# A nanobody against a Pseudarthrobacter DUF4926 protein

The surface this nanobody covers on the DUF4926 domain-containing protein from Pseudarthrobacter comprises a short helix bearing acidic side chains, neighbouring strands with exposed hydrophobic residues, and the loops around them.

Target sequence: MSKPKPLAVFRDSEEHPMNEVLADFIGSVVTVTRKDGRRHWGLLRPEVLDDYEVVMPDTGAPLATFDRQEIVELAVWSEA

Starting nanobody: QVQLQESGGGLVQAGGSLRLSCAASERTLNLNMMGWFRQGPGKEREFAAAISLRRGSTYYADSVKGRFTISRDNDKNTVYLQMNSLKPDDTAVYYCAALVWEYTARTGLEIVKLYWGQGTQVTVSS

The two are predicted to dock like this:
């Protein structure tokens, strides 16, 4: 068991578009799920324009970059 | 160090209502989000509701939508959970949670850290 369980999972919807969800969780350790099913884990940070990235929480090393429109699900991590 | 003080739990009959409150310590300046989780007997802790203190967005688990309402008091760093139409399955310890912005000196990154209250028991009898 190498990964902690996510505390909450939020999906893209008309009530909560993913761009608003991502904005609310900047600074959190998250797992994002792309439309194609790939997942990326890390500390959520804004990137240039409308892109976002996840980085290693303890070093800041970049792990992945994505456009908000590519993400369908955000799982919020309880600890960094 | 953030401290969270829950109140409002108790025993209620099915169909009834309760209002939970959670106050964050007066000097917590970097609150990002507050919310409620719950853990029923023999179950894992699960998300119930949250509100962004910066943007005002509210989020609800499907199991509570339409019955629970989260709200905030901007002047007091306090959130409330209004629980209506309670069912026995809502019986749980309800934990207040807060996401607080903190700087990491080692990396220079600003990270949201999660803090928990002690929990308040809600028991819904049939």
């Amino acid at each position: 068991m190498s990964k902690p369980k996510p505390l909450a999972v939020f999906r893209d919807s008309e009530e909560h578009p993913m761009n608003e969800v991502l904005a609310d969780f900047i600074g959190s350790v998250v797992t994002v799920t792309r439309k194609d099913g790939r997942r990326h884990w890390g500390l959520l940070r804004p990137e240039v324009l409308d892109d976002y990235e996840v980085v290693m929480p303890d070093t800041g090393a970049p792990l992945a970059t994505f456009d908000r429109q590519e993400i369908v699900e955000l799982a919020v991590w309880s600890e960094a | 160090q953030v401290q969270l003080q829950e109140s409002g739990g108790g025993l209620v009959q099915a169909g009834g209502s309760l209002r939970l409150s959670c106050a964050a310590s007066e000097r917590t300046l970097n609150l990002n989000m507050m919310g409620w989780f719950r853990q029923g007997p023999g179950k894992e802790r699960e998300f119930a509701a949250a509100i962004s203190l910066r943007r005002g967005s509210t989020y609800y688990a499907d199991s509570v939508k339409g019955r629970f309402t989260i709200s905030r008091d901007n002047d007091k760093n306090t959130v409330y959970l209004q629980m209506n139409s309670l069912k026995p399955d809502d019986t749980a310890v309800y934990y207040c949670a807060a996401l607080v912005w903190e700087y990491t000196a080692r990396t220079g990154l600003e990270i949201v850290k999660l803090y928990w209250g002690q929990g308040t028991q809600v028991t819904v009898s049939s």

Residues are numbered sequentially along each chain, not by an antibody scheme. All structures, and all judgements that an edit strengthens, weakens or maintains binding, come from computation rather than measurement. Each trial modifies the best design so far, called the reference, and is compared with it.

## CDR2 and its neighbours along the helix

What happens when the binder's CDR2 takes the edit Y59W? Affinity is expected to fall sharply. The tyrosine rests against target F10, H16 and D24 and hydrogen-bonds to D24, whereas the variant cannot be placed reliably on the target. Tryptophan is bulkier and lacks the hydroxyl, so an aromatic ring alone is apparently not enough.

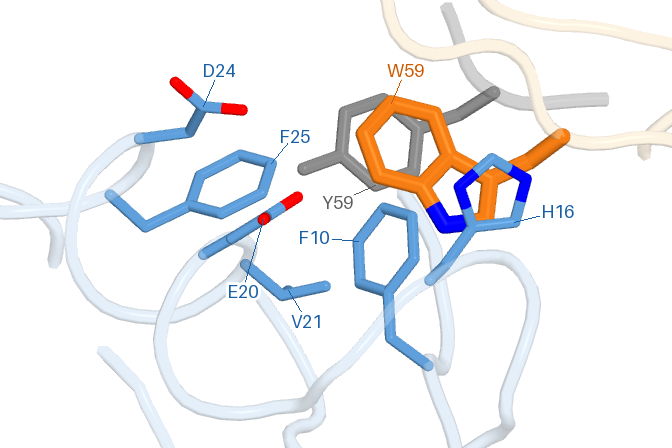
Y59W, with the old side chain in gray, the new one in orange, and target residues including F10, H16 and D24 in blue. Here and below, any dashes link polar atoms that lie close in one sampled model; a bond that most other predictions lack is treated as absent in the text.

How does Y59R fare, together with N32R in CDR1? By the model, this variant is far less likely to bind. Both original residues hydrogen-bond to target D24, N32 to its backbone. Arginines might seem suited to an acidic helix, yet no dependable binding position emerges.

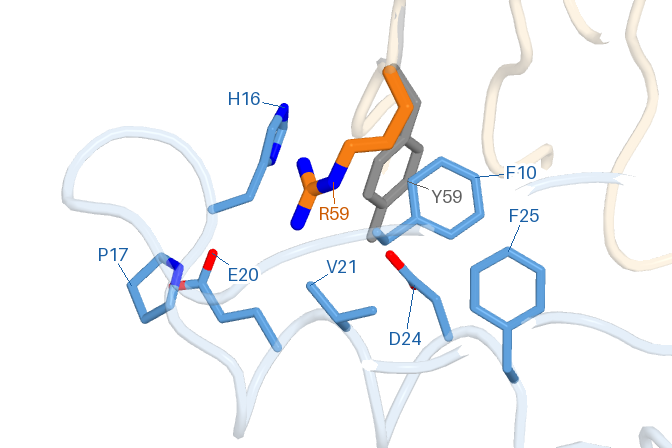
Y59R, laid onto the reference pose near target F10, H16, E20 and D24.

Suppose the binder takes T28S in CDR1 and T58Y in CDR2: what follows? The pair is expected to enhance affinity, and both edits enter the reference. Binder position 28 has no lasting contact before or after. Y58 only brushes target H16, where T58 made a backbone hydrogen bond, and binder N32 loses its bond to target D24. These contacts do not explain the gain.

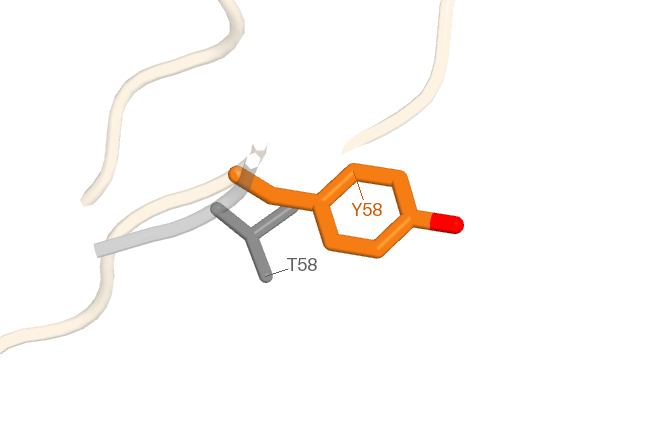
T58Y, with no target residue close enough to be drawn.

What about R54M with Y59K, both in CDR2? A large reduction in affinity is expected. In the reference, binder R54 hydrogen-bonds to the backbone of target A23, and the Y59 ring now also reaches target F25. The variant has no trustworthy placement, perhaps because methionine cannot donate that bond and lysine offers no flat ring.

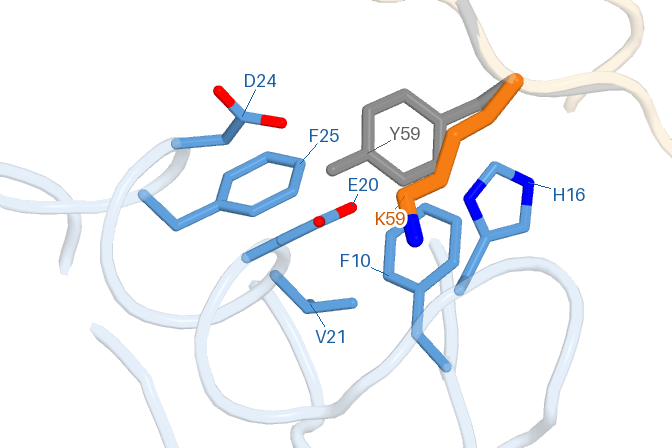
Y59K, overlaid on the reference pose beside target F10, H16, D24 and F25.

Where does Y59N lead when paired with L109F in CDR3? The model makes binding much less likely, and leaves the complex uncertain. Asparagine can hydrogen-bond but probably lacks tyrosine's reach, while phenylalanine may fit poorly where leucine meets target L43 and R45. Either edit could be responsible.

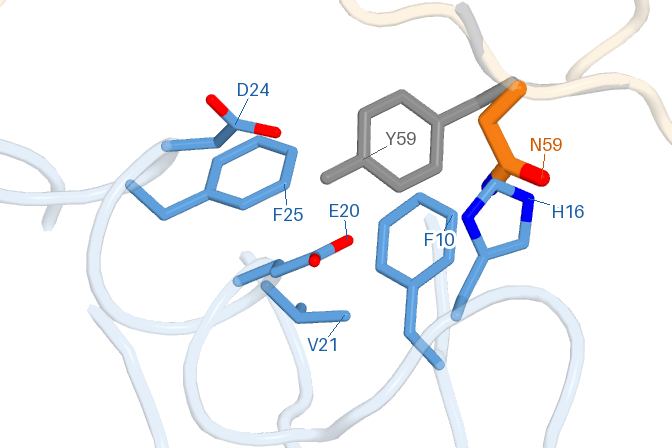
Y59N, laid onto the reference pose near target F10, H16 and D24.

## CDR3 on the strands, alongside CDR2

What comes of reverting Y58T while adding W101Y, E110R and V112T in CDR3? Expected affinity is about the same, so the reference stays. T112 keeps valine's backbone pairing with target G27 and adds hydrogen bonds to G27 and target S28. T58 regains its bond to target H16, and binder R55 gains a salt bridge to target E20 while leaving A23. However, Y101 keeps only target G27 where tryptophan also covered I26, and position 110 remains marginal. Gains and losses may cancel.

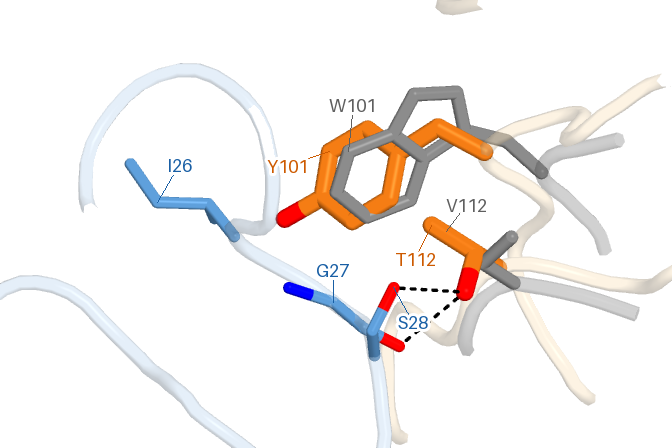
V112T and W101Y beside target I26, G27 and S28.

How does the binder respond to Y59E, T107N, L109F and I111P? These edits are expected to reduce affinity. The binder shifts, with E59 keeping target F10 but leaving D24 for a salt bridge to target R11, plausibly through charge repulsion. Binder R55 also loses its bridge to D24. The edited CDR3 residues give up target D58, T59, L43 and R45, and new packing by binder M33 on target L7, A8 and F10 apparently fails to compensate.

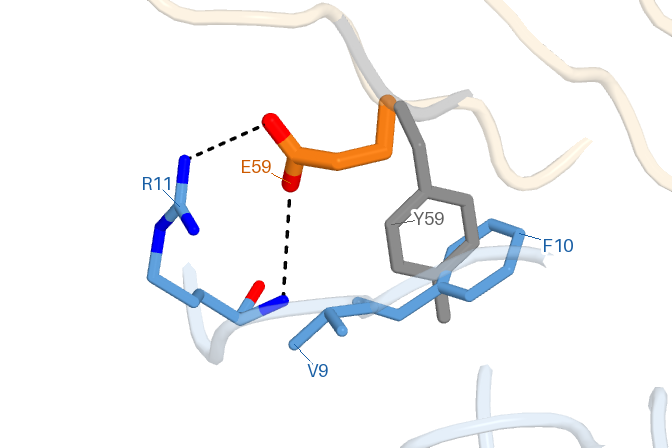
Y59E near target V9, F10 and R11, with the old binder laid onto the new pose.

What does L99R in CDR3 do alone? Modelled affinity is essentially unchanged, and the edit is not kept. Leucine only grazes target S28, while arginine hydrogen-bonds to it and to the target's D24 backbone and lies against F25. Meanwhile, binder R54 loses its bond to target A23. Extra hydrogen bonds need not bring a net benefit, since polar groups must shed water to form them.

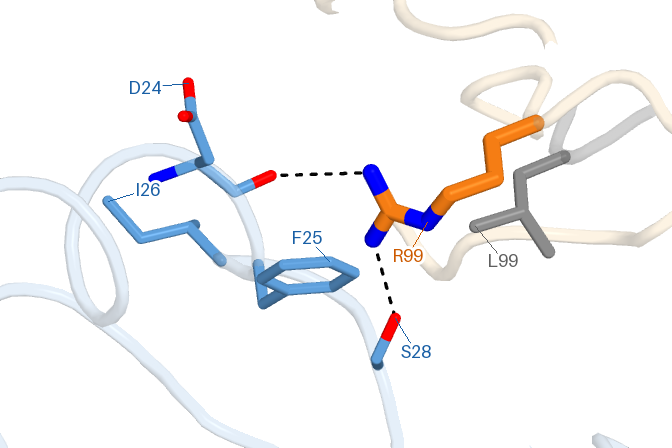
L99R among target D24, F25, I26 and S28.

And if R54P, Y59G, W101L and L109F arrive together? Binding becomes far less likely, by the model, and no clear docking remains. The edits replace side chains that meet the target's helix, its I26 and G27, and its L43 and R45. Proline and glycine may also distort CDR2, but no single cause can be separated out.

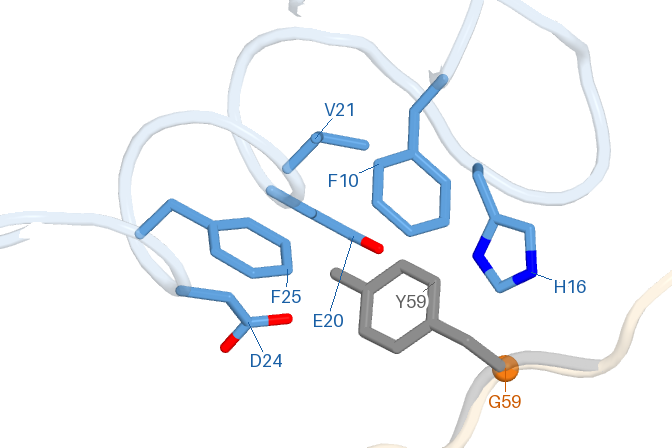
Y59G, overlaid on the reference pose near target F10, H16 and D24.

How does Y59W behave in the company of E110T? The pair is expected to reduce affinity greatly. Binder E110 only skims target L43 in the reference, and the variant has no reliable placement. Because Y59W alone had a similar effect, it is the likelier cause.

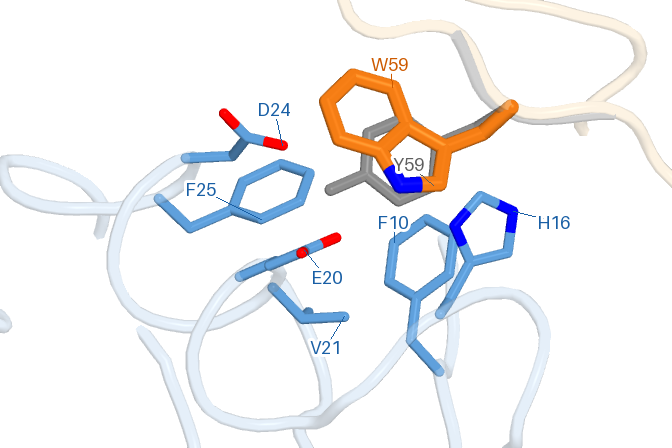
Y59W, laid onto the reference pose beside target F10, H16, D24 and F25.

## Around target D24 and F25

What is the effect of M33Y in CDR1? The model rates this binder far less likely to bind. Methionine lies against target F25, and with tyrosine no convincing complex forms. A rigid ring may not fit where a flexible chain does.

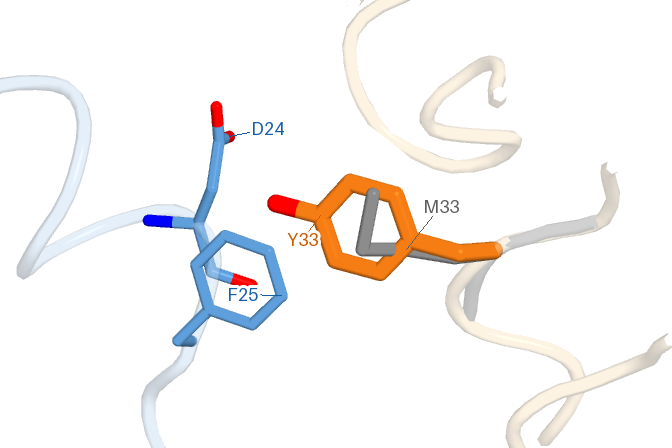
M33Y, overlaid on the reference pose next to target D24 and F25.

What if CDR2 takes S52D? A steep drop in affinity is expected. Serine makes only slight contact with target D24, yet the variant finds no settled position. The edit probably puts like charges side by side, suggesting that even a light contact can be tightly constrained.

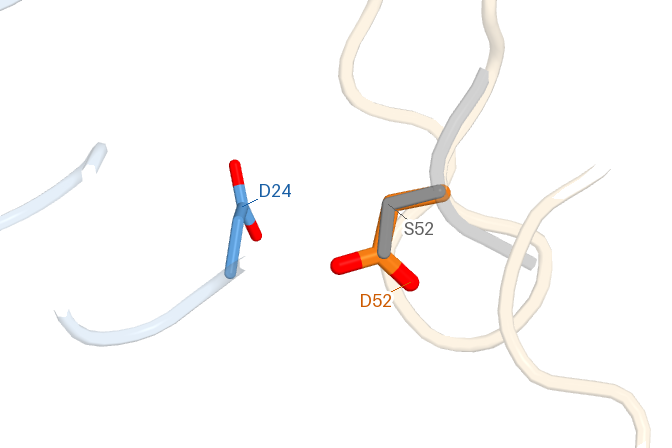
S52D, laid onto the reference pose beside target D24.

How about R55V, in the same loop? This edit is expected to reduce affinity severely. Arginine lies along target A23 and D24 and forms a salt bridge with D24. Short, uncharged valine cannot make that bridge, which may be why its complex is uncertain.

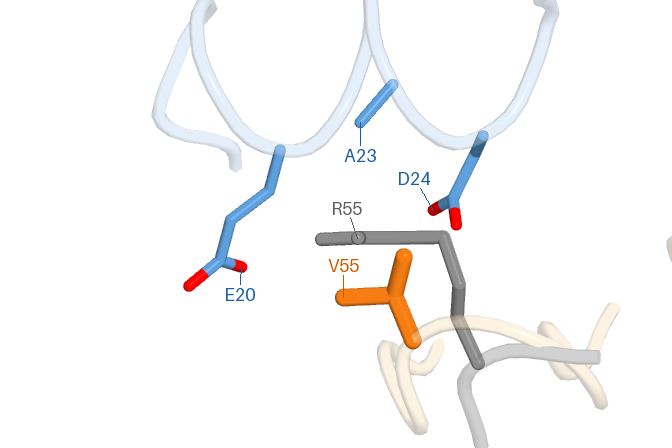
R55V near target E20, A23 and D24.

Back in CDR1, what does M33R bring? Binding is much less likely, by the model. No dependable arrangement replaces methionine's contact with target F25, despite the acidic D24 nearby. Together with M33Y, this suggests a site suited to a modestly sized, nonpolar side chain.

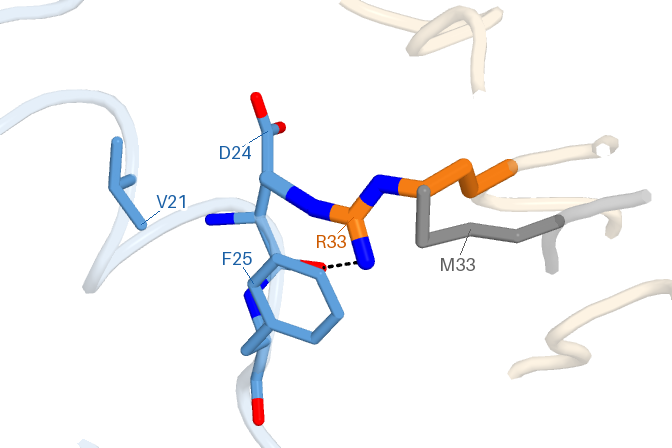
M33R near target V21, D24 and F25.

What changes with S57N in CDR2? It is expected to enhance affinity, and it joins the reference. Serine hydrogen-bonds only to target D24, whereas asparagine touches and hydrogen-bonds to both E20 and D24. Binder R55 adds a salt bridge to E20 and binder N32 regains the D24 backbone, although binder R54 releases target A23. The longer, neutral amide seems well suited to spanning the two acids.

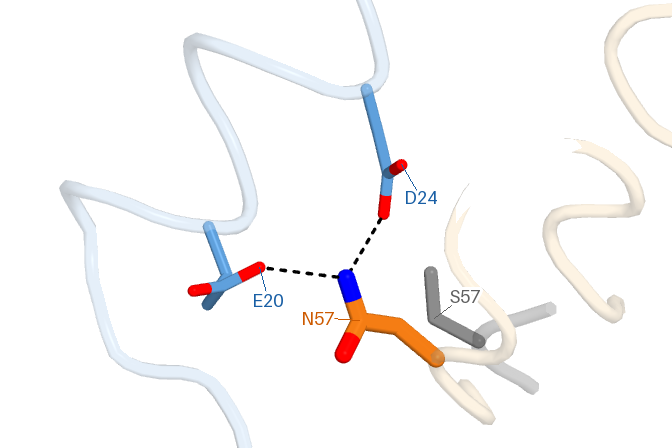
S57N beside target E20 and D24.

## The strands and their flanking loops

What do L99R, E110L, I111Y and V112T do together in CDR3? The model finds this variant more likely to bind, and all four edits are carried forward. R99 trades leucine's contact with target F25 for hydrogen bonds to target S28 and the W77 backbone. T112 retains the backbone pairing with target G27 and adds bonds to G27 and S28. Y111 rests on target L43 as isoleucine did, and position 110 stays peripheral. The polar network may help, but no edit can take sole credit: L99R was neutral alone, and V112T was part of a neutral group.

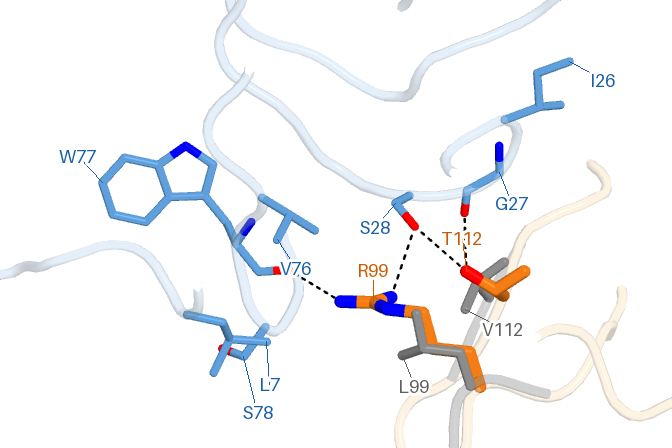
V112T and L99R with target residues including G27, S28 and W77.

Where does Y58N in CDR2 leave the binder? Expected affinity holds about level, and the reference keeps tyrosine. In this reference Y58 makes a backbone hydrogen bond to target H16, which asparagine merely brushes, while binder Y59 and R99 pick up target F25. The side chain at position 58 seems to matter little here.

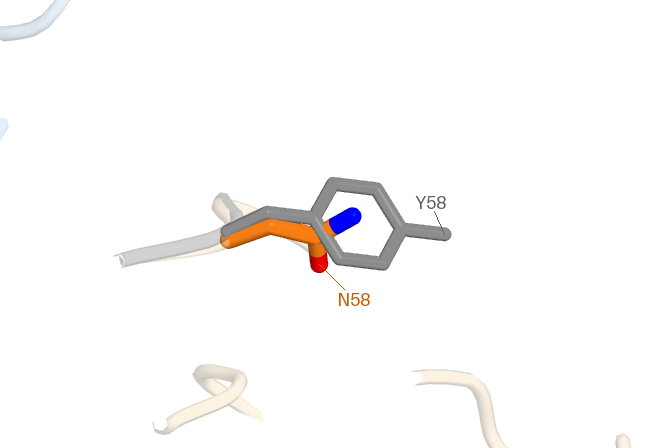
Y58N, with no target residue near enough to be shown.

What results from combining Y58L, Y59K, R99L and T112Y? Affinity is expected to be greatly reduced, and the variant cannot be docked with confidence. The edits remove side chains that hydrogen-bond to target D24, G27, S28 and W77. The result fits the earlier replacements of binder Y59, though the other edits may contribute.

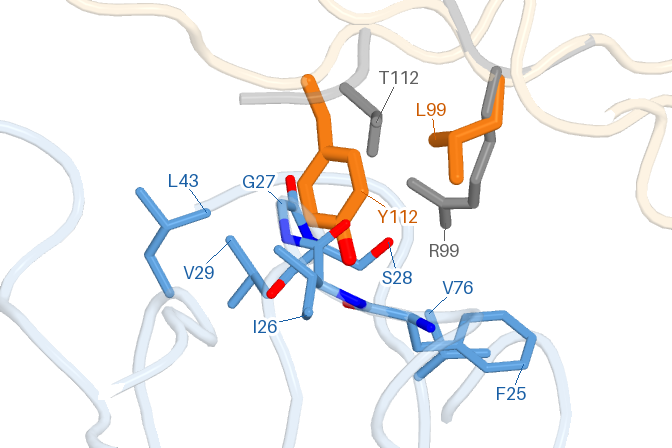
T112Y and R99L, laid onto the reference pose near target F25, G27, S28 and L43.

How does the binder fare with N32G in CDR1 and L109Y in CDR3? It is less likely to bind, by the model. Glycine loses asparagine's faint contact with target D24, and tyrosine meets target G60 instead of L43 and R45. Binder S52 and N57 also lose packing against D24, as does W101 against target I26. The larger ring may displace CDR3, but it is not tested alone.

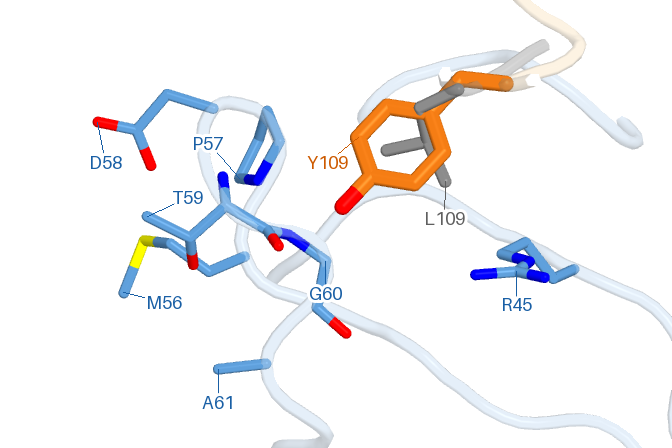
L109Y near target R45 and the loop containing D58, T59 and G60.

## The whole interface

The best design carries T28S, S57N, T58Y, L99R, E110L, I111Y and V112T. Its interface is confidently modelled, and it is expected to bind far better than the start.

Its sequence: QVQLQESGGGLVQAGGSLRLSCAASERSLNLNMMGWFRQGPGKEREFAAAISLRRGNYYYADSVKGRFTISRDNDKNTVYLQMNSLKPDDTAVYYCAARVWEYTARTGLLYTKLYWGQGTQVTVSS

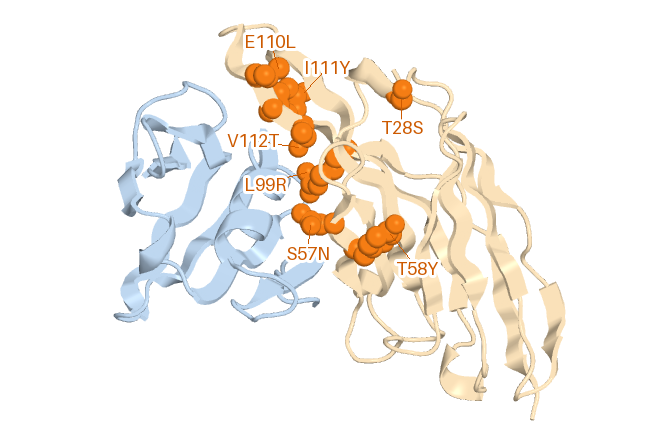
The final complex, with the target in pale blue, the binder in pale orange, and side chains that differ from the start as orange spheres.

So what does this target want? The predictions favor surrounding its D24 and E20 with neutral hydrogen-bond donors and a positive charge, supplied by binder S52, N57, Y59 and R55. They also favor flexible, nonpolar M33 against target F25. Binder framework residues F37, F47 and W116 cover target L7, A8 and F10, though no trial tests them.

In CDR3, the favored combination has R99 and T112 hydrogen-bonding around target G27 and S28, W101 covering target I26, and L109 and Y111 resting on target L43. Evidence for these comes mostly from grouped edits. Binder positions 58 and 110 appear more tolerant.

The predictions argue against an acid at binder position 52, losing the arginine at 55, and a bulky or charged residue at 33, and more tentatively against an aromatic ring at 109. Most consistently, they favor keeping binder Y59, since every variant that replaces it is expected to lose affinity.